Designing a minibinder against a DUF6036 domain-containing protein

The target was a DUF6036 domain-containing protein from Bacteroidota, or possibly one domain of it: MPNLFNIDFLEFLQLLDKHEVDYLLVGGYAVILHGYGRSTGDMDLWINKTTQNYNKLKLVYQDFGVPVFSIDDFESEKIDVWSIGIEPRKIEILTKVSGLSFNEAFKNRLFLNLENFKVPYIDFEDLIKNKLTSGRFKDLADIEQLKKLKEN

The starting design was a minibinder of 90 residues: MTEEERAVAAAVRQALKAARRHGRTGPPKRIRTRVRRRPPSFENVSEDPYEVDVTIEDDEGTISFSVEVLPFTGRMGPAFAVRVALLSDR

Computed backbone of the complex, before any changes:
Amino acid sequence: MPNLFNIDFLEFLQLLDKHEVDYLLVGGYAVILHGYGRSTGDMDLWINKTTQNYNKLKLVYQDFGVPVFSIDDFESEKIDVWSIGIEPRKIEILTKVSGLSFNEAFKNRLFLNLENFKVPYIDFEDLIKNKLTSGRFKDLADIEQLKKLKEN
Amino acid sequence: MTEEERAVAAAVRQALKAARRHGRTGPPKRIRTRVRRRPPSFENVSEDPYEVDVTIEDDEGTISFSVEVLPFTGRMGPAFAVRVALLSDR
Repeated sequence: MPNLFNIDFLEFLQLLDKHEVDYLLVGGYAVILHGYGRSTGDMDLWINKTTQNYNKLKLVYQDFGVPVFSIDDFESEKIDVWSIGIEPRKIEILTKVSGLSFNEAFKNRLFLNLENFKVPYIDFEDLIKNKLTSGRFKDLADIEQLKKLKEN
Repeated sequence: MTEEERAVAAAVRQALKAARRHGRTGPPKRIRTRVRRRPPSFENVSEDPYEVDVTIEDDEGTISFSVEVLPFTGRMGPAFAVRVALLSDR
């Protein structure tokens, strides 16, 4: 586990836990957690789009030392991705994930246990549903590999 | 590369990722950018963000994003805070 997340990612995740932000780890890191051991670059975090959750996320950004976008931007129907960091490894904040609702996915969440806190991540079936809705070649390949691993 | 050039490059990279999230997974045929400057909306930042309109043309048509790129110096050194907003999806 110490090598899965770099130091900055671990600190951000710890702050999300400290401030009780409702979120799910999705994307490439979730694929790794379900057993497809490929490298990944960005850490994708699905954040519940509520005012209360924004206020908690704002505290995380302040503690982490990065600029905070406004509540108006967060609530906008046109903005659903925020990114912070330096290429090639960025923290990505999403408020929408194709094919899924946050509340239902959150009910299905799994946990990665770290020494001092837990990281909630997207369920296998929800991950498959998202990839079927959003992607083409690369997502279909991931689906095939994930299904093979699950059957074993 | 200048800061503006780095900001435009970051905006294009993020717009391409956003396009994939909106179902555009084929290769782009053409990418156009338009850069504007806007005052920051936050009191705690001293830099004006770059606002980069990114238009991606592919076999399915055109998808456009407004990408705000805010430079800052944080614990990781020089970095960008980026937000991506959908402008249009044909």

The site centred on a target strand running from V81 to I84. In the starting model, the binder's fourth strand lay alongside it, joined by backbone hydrogen bonds. The binder's first helix faced the target's acidic D42, E87 and E92, while binder L70, F72 and A81 covered a hydrophobic patch around target P67.

The structures were computed, not measured, and so was every verdict on whether binding rose, fell or held steady. Each variant was made from the running best and compared with it.

The first variant, R21K in the binder's first helix, was predicted to be harmless. The arginine had formed a salt bridge with target E92, rested against L94 and made a backbone hydrogen bond to S98. The lysine only grazed L94. Giving up those contacts at no apparent cost suggested that the design depended little on this arginine. The starting design remained the running best.

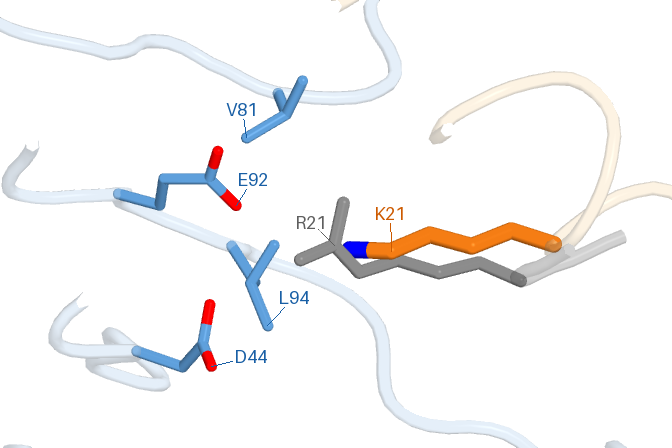
Binder R21K near target D44, V81, E92 and L94, with the old side chain in gray, the new one in orange and the target's residues in blue. In every panel, a dashed line is a polar contact in that particular model; the text follows the consensus of the predictions, so the two can differ.

Together, R13F in the first helix and L70W in the third strand were predicted to weaken binding. R13 had made salt bridges with target D42 and E87, and L70 had leaned on target P67. The mutated binder could not be placed reliably on the target. Losing a positive charge beside two acids may have hurt, or the tryptophan may have been too bulky, but the effects could not be separated. Both mutations were dropped.

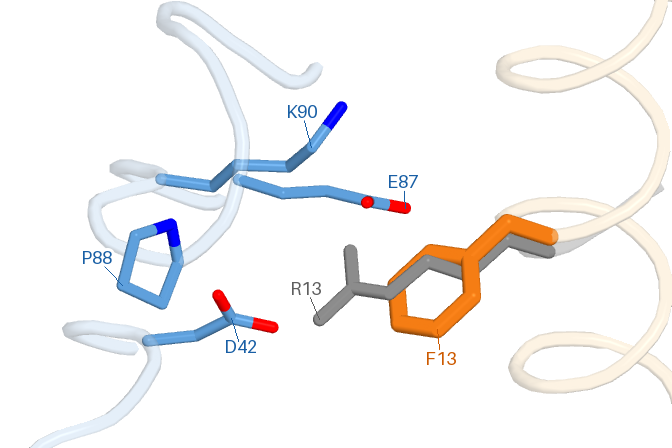
Binder R13F beside target D42, E87, P88 and K90.

With F42T, in a binder loop, predicted affinity was lower. The phenylalanine had made no consistent contact with the target, and the threonine variant had no dependable bound arrangement, so the contacts did not explain the loss. One possibility was that the large ring helped shape the loop in a way that a small polar side chain could not. F42 stayed.

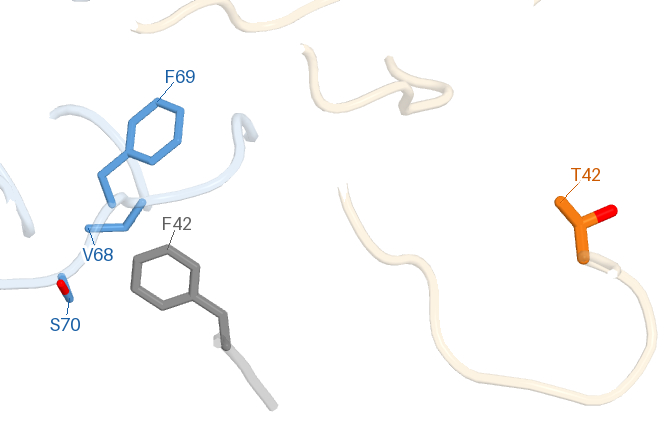
Binder F42T shown with target V68, F69 and S70.

R83K, in the fourth strand, left predicted affinity about the same. The arginine had lain against target F69, D73, I79 and W82 and formed a salt bridge with D73. Lysine kept all of this except the contact with F69. Either long, positively charged side chain seemed to suit this mix of an acid and hydrophobic residues, and the running best was unchanged.

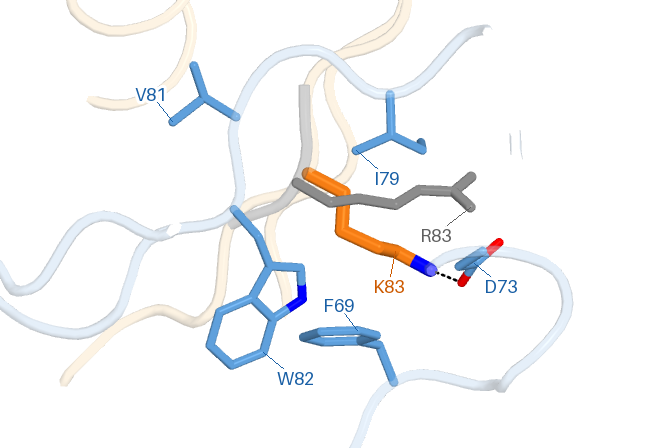
Binder R83K among target F69, D73, I79, V81 and W82.

Pairing F42V in the loop with V82Y in the fourth strand was expected to reduce affinity. V82 had been joined to target S83 through the backbone, while F42 had lacked a stable partner. The variant gave no trustworthy model of the complex. It had again lost the ring at position 42, and the tyrosine might also have crowded the paired strands, so neither mutation could be blamed alone. Neither was kept.

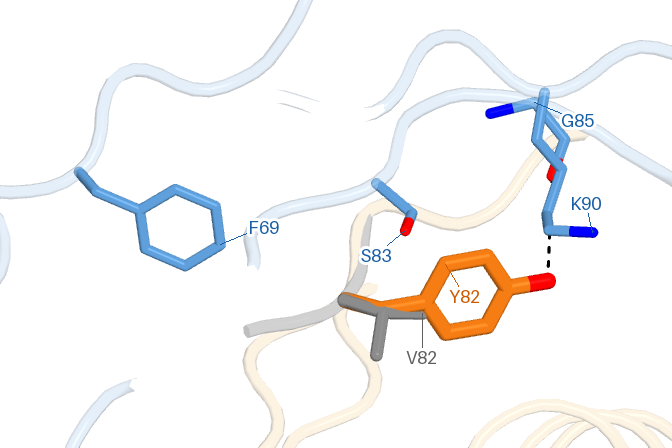
Binder V82Y near target F69, S83, G85 and K90.

R83P and L87R, both in the fourth strand, were predicted to be very harmful. R83 had supplied the salt bridge to target D73 and the packing around it, whereas L87 had no regular contact. After the mutations, the binder's position was uncertain. Proline removes the charge, lacks a backbone NH and fits poorly in a strand, which made it a plausible cause, although L87R was not tested separately. The pair was discarded.

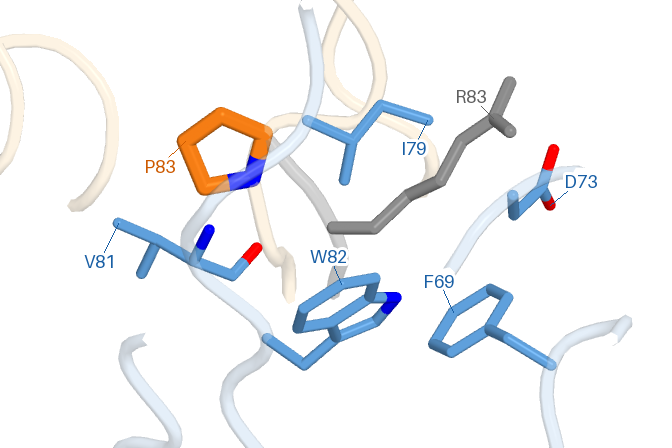
Binder R83P shown with target F69, D73, I79, V81 and W82.

The loop mutation F42Y was predicted to be harmless. Unlike the phenylalanine, the tyrosine settled against target P67, V68 and F69. Nearby, binder S41 gained a hydrogen bond to target D73, and binder E43 gained a salt bridge with target K58 and a backbone bond with V68. These additions brought no clear predicted gain, and F42 was retained. Set beside the threonine and valine variants, the result suggested a preference for an aromatic ring here.

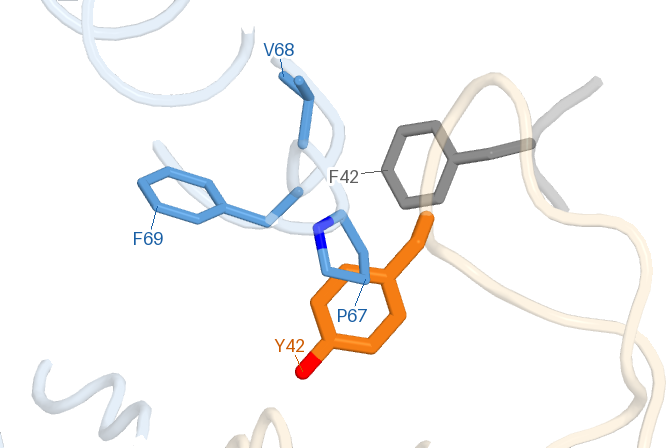
Binder F42Y beside target P67, V68 and F69.

A85Y with L86E, in the fourth strand, made little difference to predicted binding. The tyrosine touched target K78 and I79, as the alanine had, and the glutamate preserved the backbone hydrogen bond to K78. This end of the strand appeared to tolerate quite different side chains, perhaps because the backbone did the pairing. The mutations were not carried forward.

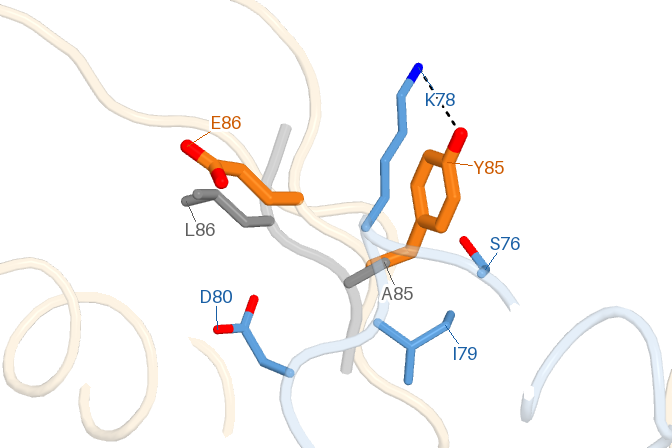
Binder A85Y and L86E near target S76, K78, I79 and D80.

T25R, in the loop after the first helix, was expected neither to enhance nor to reduce affinity. The threonine had rested on target G135, while the arginine found no lasting partner, and binder R21 lost its contact with target L94. These contacts probably contributed little. The starting design was still the running best.

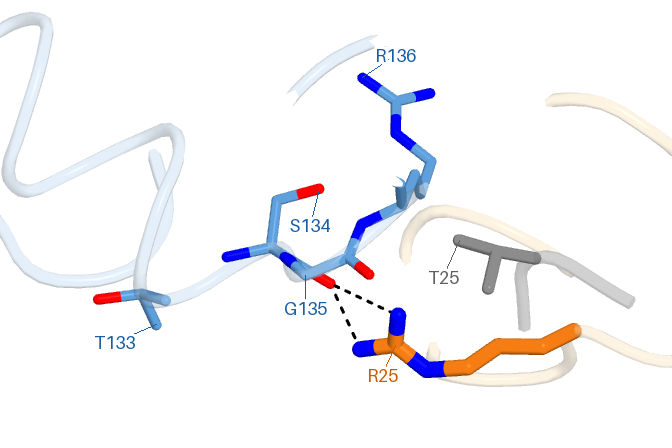
Binder T25R shown with target T133, S134, G135 and R136.

Q14E, in the first helix, was predicted to strengthen binding. The glutamine had hydrogen-bonded to target E92. The glutamate instead formed a salt bridge with target K90, although it sat near the like charge of E92, and binder K17 now lay near K90. Farther away, binder F42 met target P67 and binder E43 paired with target K58. The new attractions apparently outweighed the repulsions, a reminder that a mostly acidic surface can still offer a lysine to pair with. This variant became the running best.

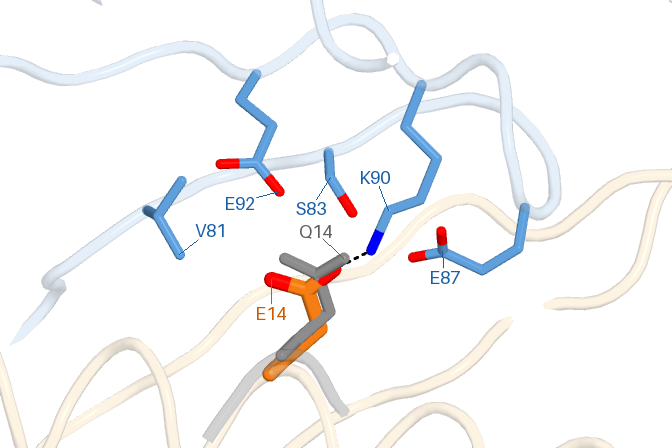
Binder Q14E among target V81, S83, E87, K90 and E92.

Predicted affinity was higher with L86Y, in the fourth strand. Leucine and tyrosine made the same backbone hydrogen bond to target K78. Elsewhere, binder R13 came near the like charge of target K90, and binder R83 stopped pressing against target D73, so the contacts offered no clear reason for the gain. L86Y was carried forward alongside Q14E.

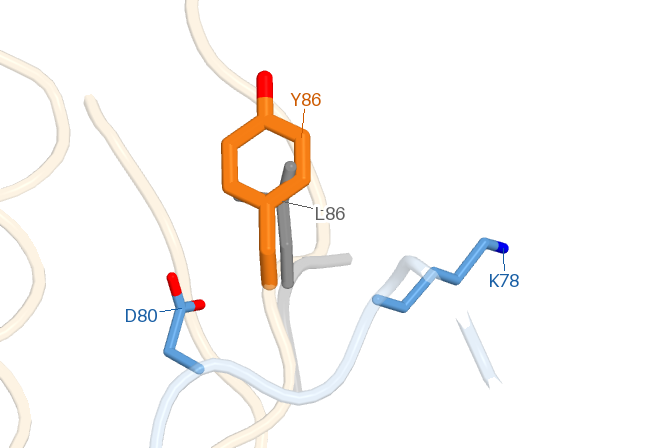
Binder L86Y beside target K78 and D80.

The combination of R21V in the first helix and P78R in the fourth strand was predicted to be helpful. R21 had touched target L94, whereas the valine lay against target K96. Binder K17 gained a salt bridge with target D44, packed against E92 and L94, and was no longer close to K90. The shorter side chain may have made room for that lysine. Binder position 78 only brushed target I86, both before and after. This variant could not divide the credit, and both mutations entered the running best.

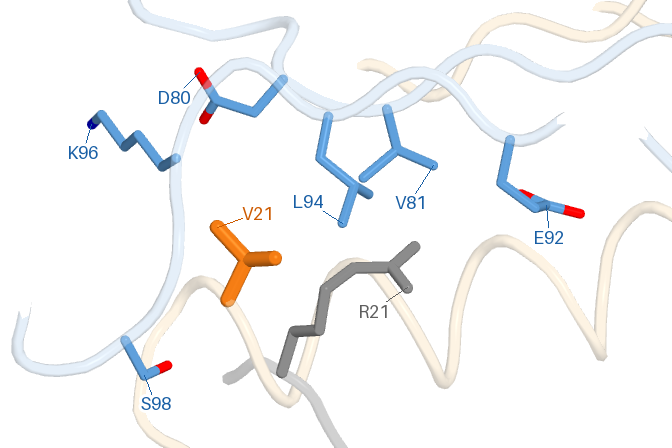
Binder R21V among target D80, V81, E92, L94, K96 and S98.

H22R in the first helix, together with R83K in the fourth strand, was predicted to leave binding much as it was. The histidine had scarcely reached target D80, but the arginine formed a salt bridge with it and a hydrogen bond to the backbone of target E77. K83 kept the salt bridge to target D73 and the contact with W82, though not the one with I79. Small gains and losses may have cancelled, or both mutations may have been neutral. The pair was set aside.

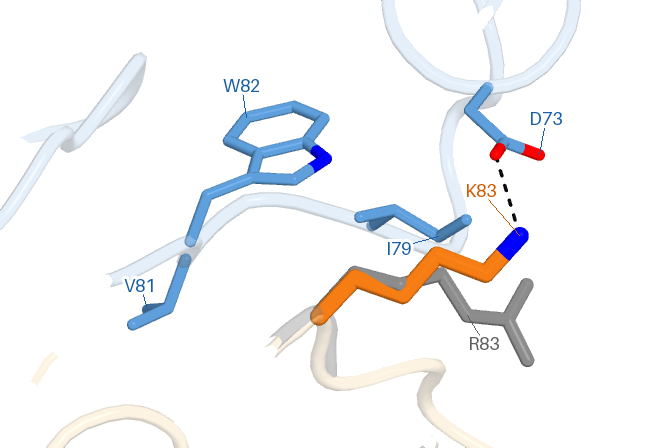
Binder R83K near target D73, I79, V81 and W82.

The loop mutation E43V was predicted to be harmless. In the running best, the glutamate no longer held any steady contact with the target, and the valine made none either. The negative charge therefore seemed dispensable, but replacing it with valine offered no evident advantage, and the running best stood.

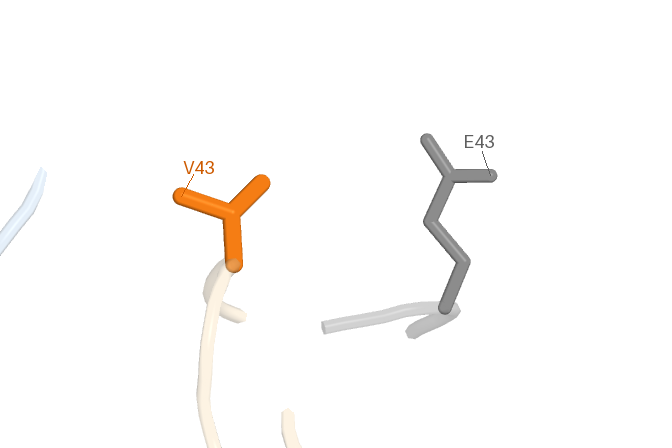
Binder E43V, with no target residue close enough to be drawn.

F80M and R83K, both in the fourth strand, were expected to reduce affinity sharply. The methionine kept the backbone hydrogen bond to target G85, and the lysine kept the salt bridge to target D73. Elsewhere, binder K17, A18 and A85 lost their respective contacts with target L94, V81 and I79, while binder H22 and V84 gained hydrogen bonds to target D80. Because R83K had been tolerated before, suspicion fell on F80M, though it was not tested alone. The ring may have helped hold the binder's strand and helix in place. Both mutations were rejected.

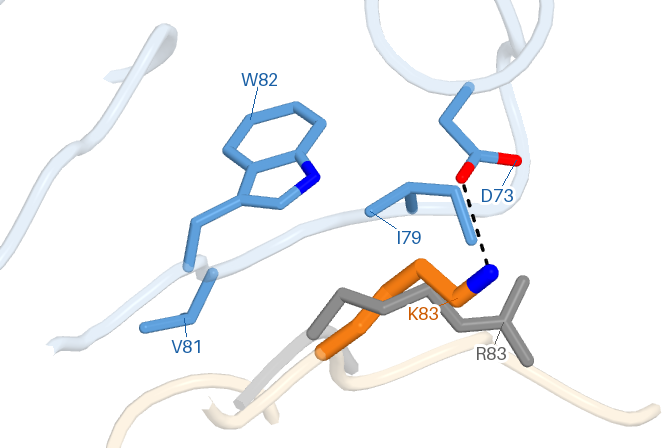
Binder R83K, from the variant also carrying F80M, with target D73, I79, V81 and W82.

H22R in the first helix, this time with E43I in the loop, was expected to enhance affinity. The arginine again replaced a glancing contact with a salt bridge to target D80 and a hydrogen bond to the E77 backbone, despite the nearby positive charge of target K96. Where the glutamate had been unengaged, the isoleucine made a backbone hydrogen bond with target V68 and rested on S70. Since H22R had brought no gain alongside R83K, the anchored loop may have mattered, but neither mutation was isolated. Both joined the running best.

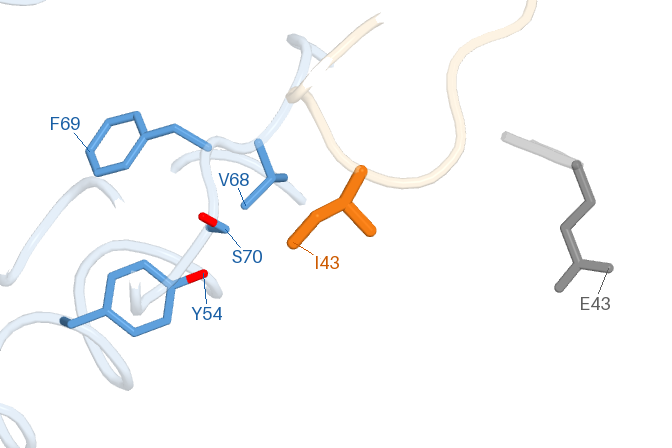
Binder E43I near target Y54, V68, F69 and S70.

R78P, which restored the original proline in the fourth strand, was predicted to weaken binding. Both residues only skimmed target I86, so direct contacts did not account for the difference. Binder A18 and A85 lost their packing against target V81 and I79, and binder R75 lost a salt bridge with target D8, while new contacts gathered around target D80. Proline may have constrained the strand and shifted the binder. The result supported a contribution from the earlier P78R, and R78 was kept.

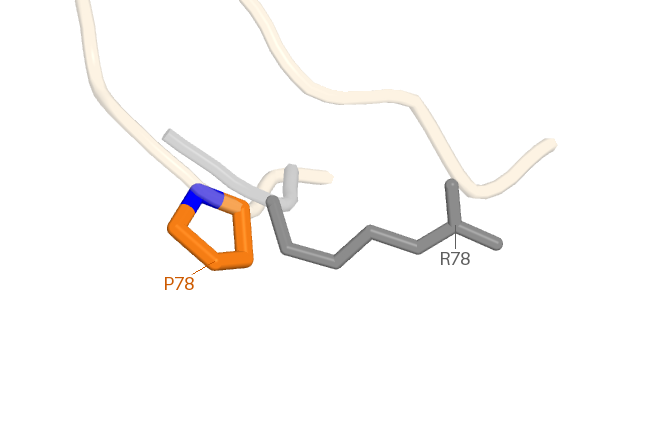
Binder R78P, with no target residue near enough to be shown.

The best design overall carried Q14E, R21V, H22R, E43I, P78R and L86Y, and its predicted affinity was far higher than that of the start. Its interface was modelled with confidence, and its sequence was: MTEEERAVAAAVREALKAARVRGRTGPPKRIRTRVRRRPPSFINVSEDPYEVDVTIEDDEGTISFSVEVLPFTGRMGRAFAVRVAYLSDR

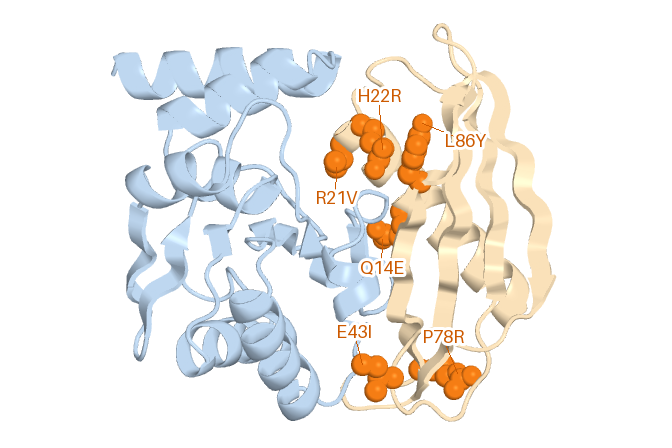
The whole final complex, with the target in pale blue, the binder in pale orange and the side chains that differ from the start as orange spheres.

The predictions favored a binder built around an intact fourth strand, with the backbones of F80, V82, V84 and Y86 bonded to target G85, S83, V81 and K78. Along that strand they preferred arginine to proline at 78 and tyrosine to leucine at 86, and they probably favored phenylalanine at 80. Position 83 suited a long, positive side chain that could reach target D73 while lying against W82.

On the helix, the favored design matched charges locally, with binder E14 facing target K90, binder K17 facing target D44 and E92, and binder R22 facing target D80, alongside a compact valine at 21. Binder F42, L70 and F72 covered the patch around target P67, with an aromatic ring apparently preferred at 42 and the neighbouring I43 bonded to target V68. The predictions argued against proline in the pairing strand and small side chains at 42. With less certainty, because these mutations came in pairs, they also discouraged methionine at 80 and bulky aromatics at 13, 70 and 82.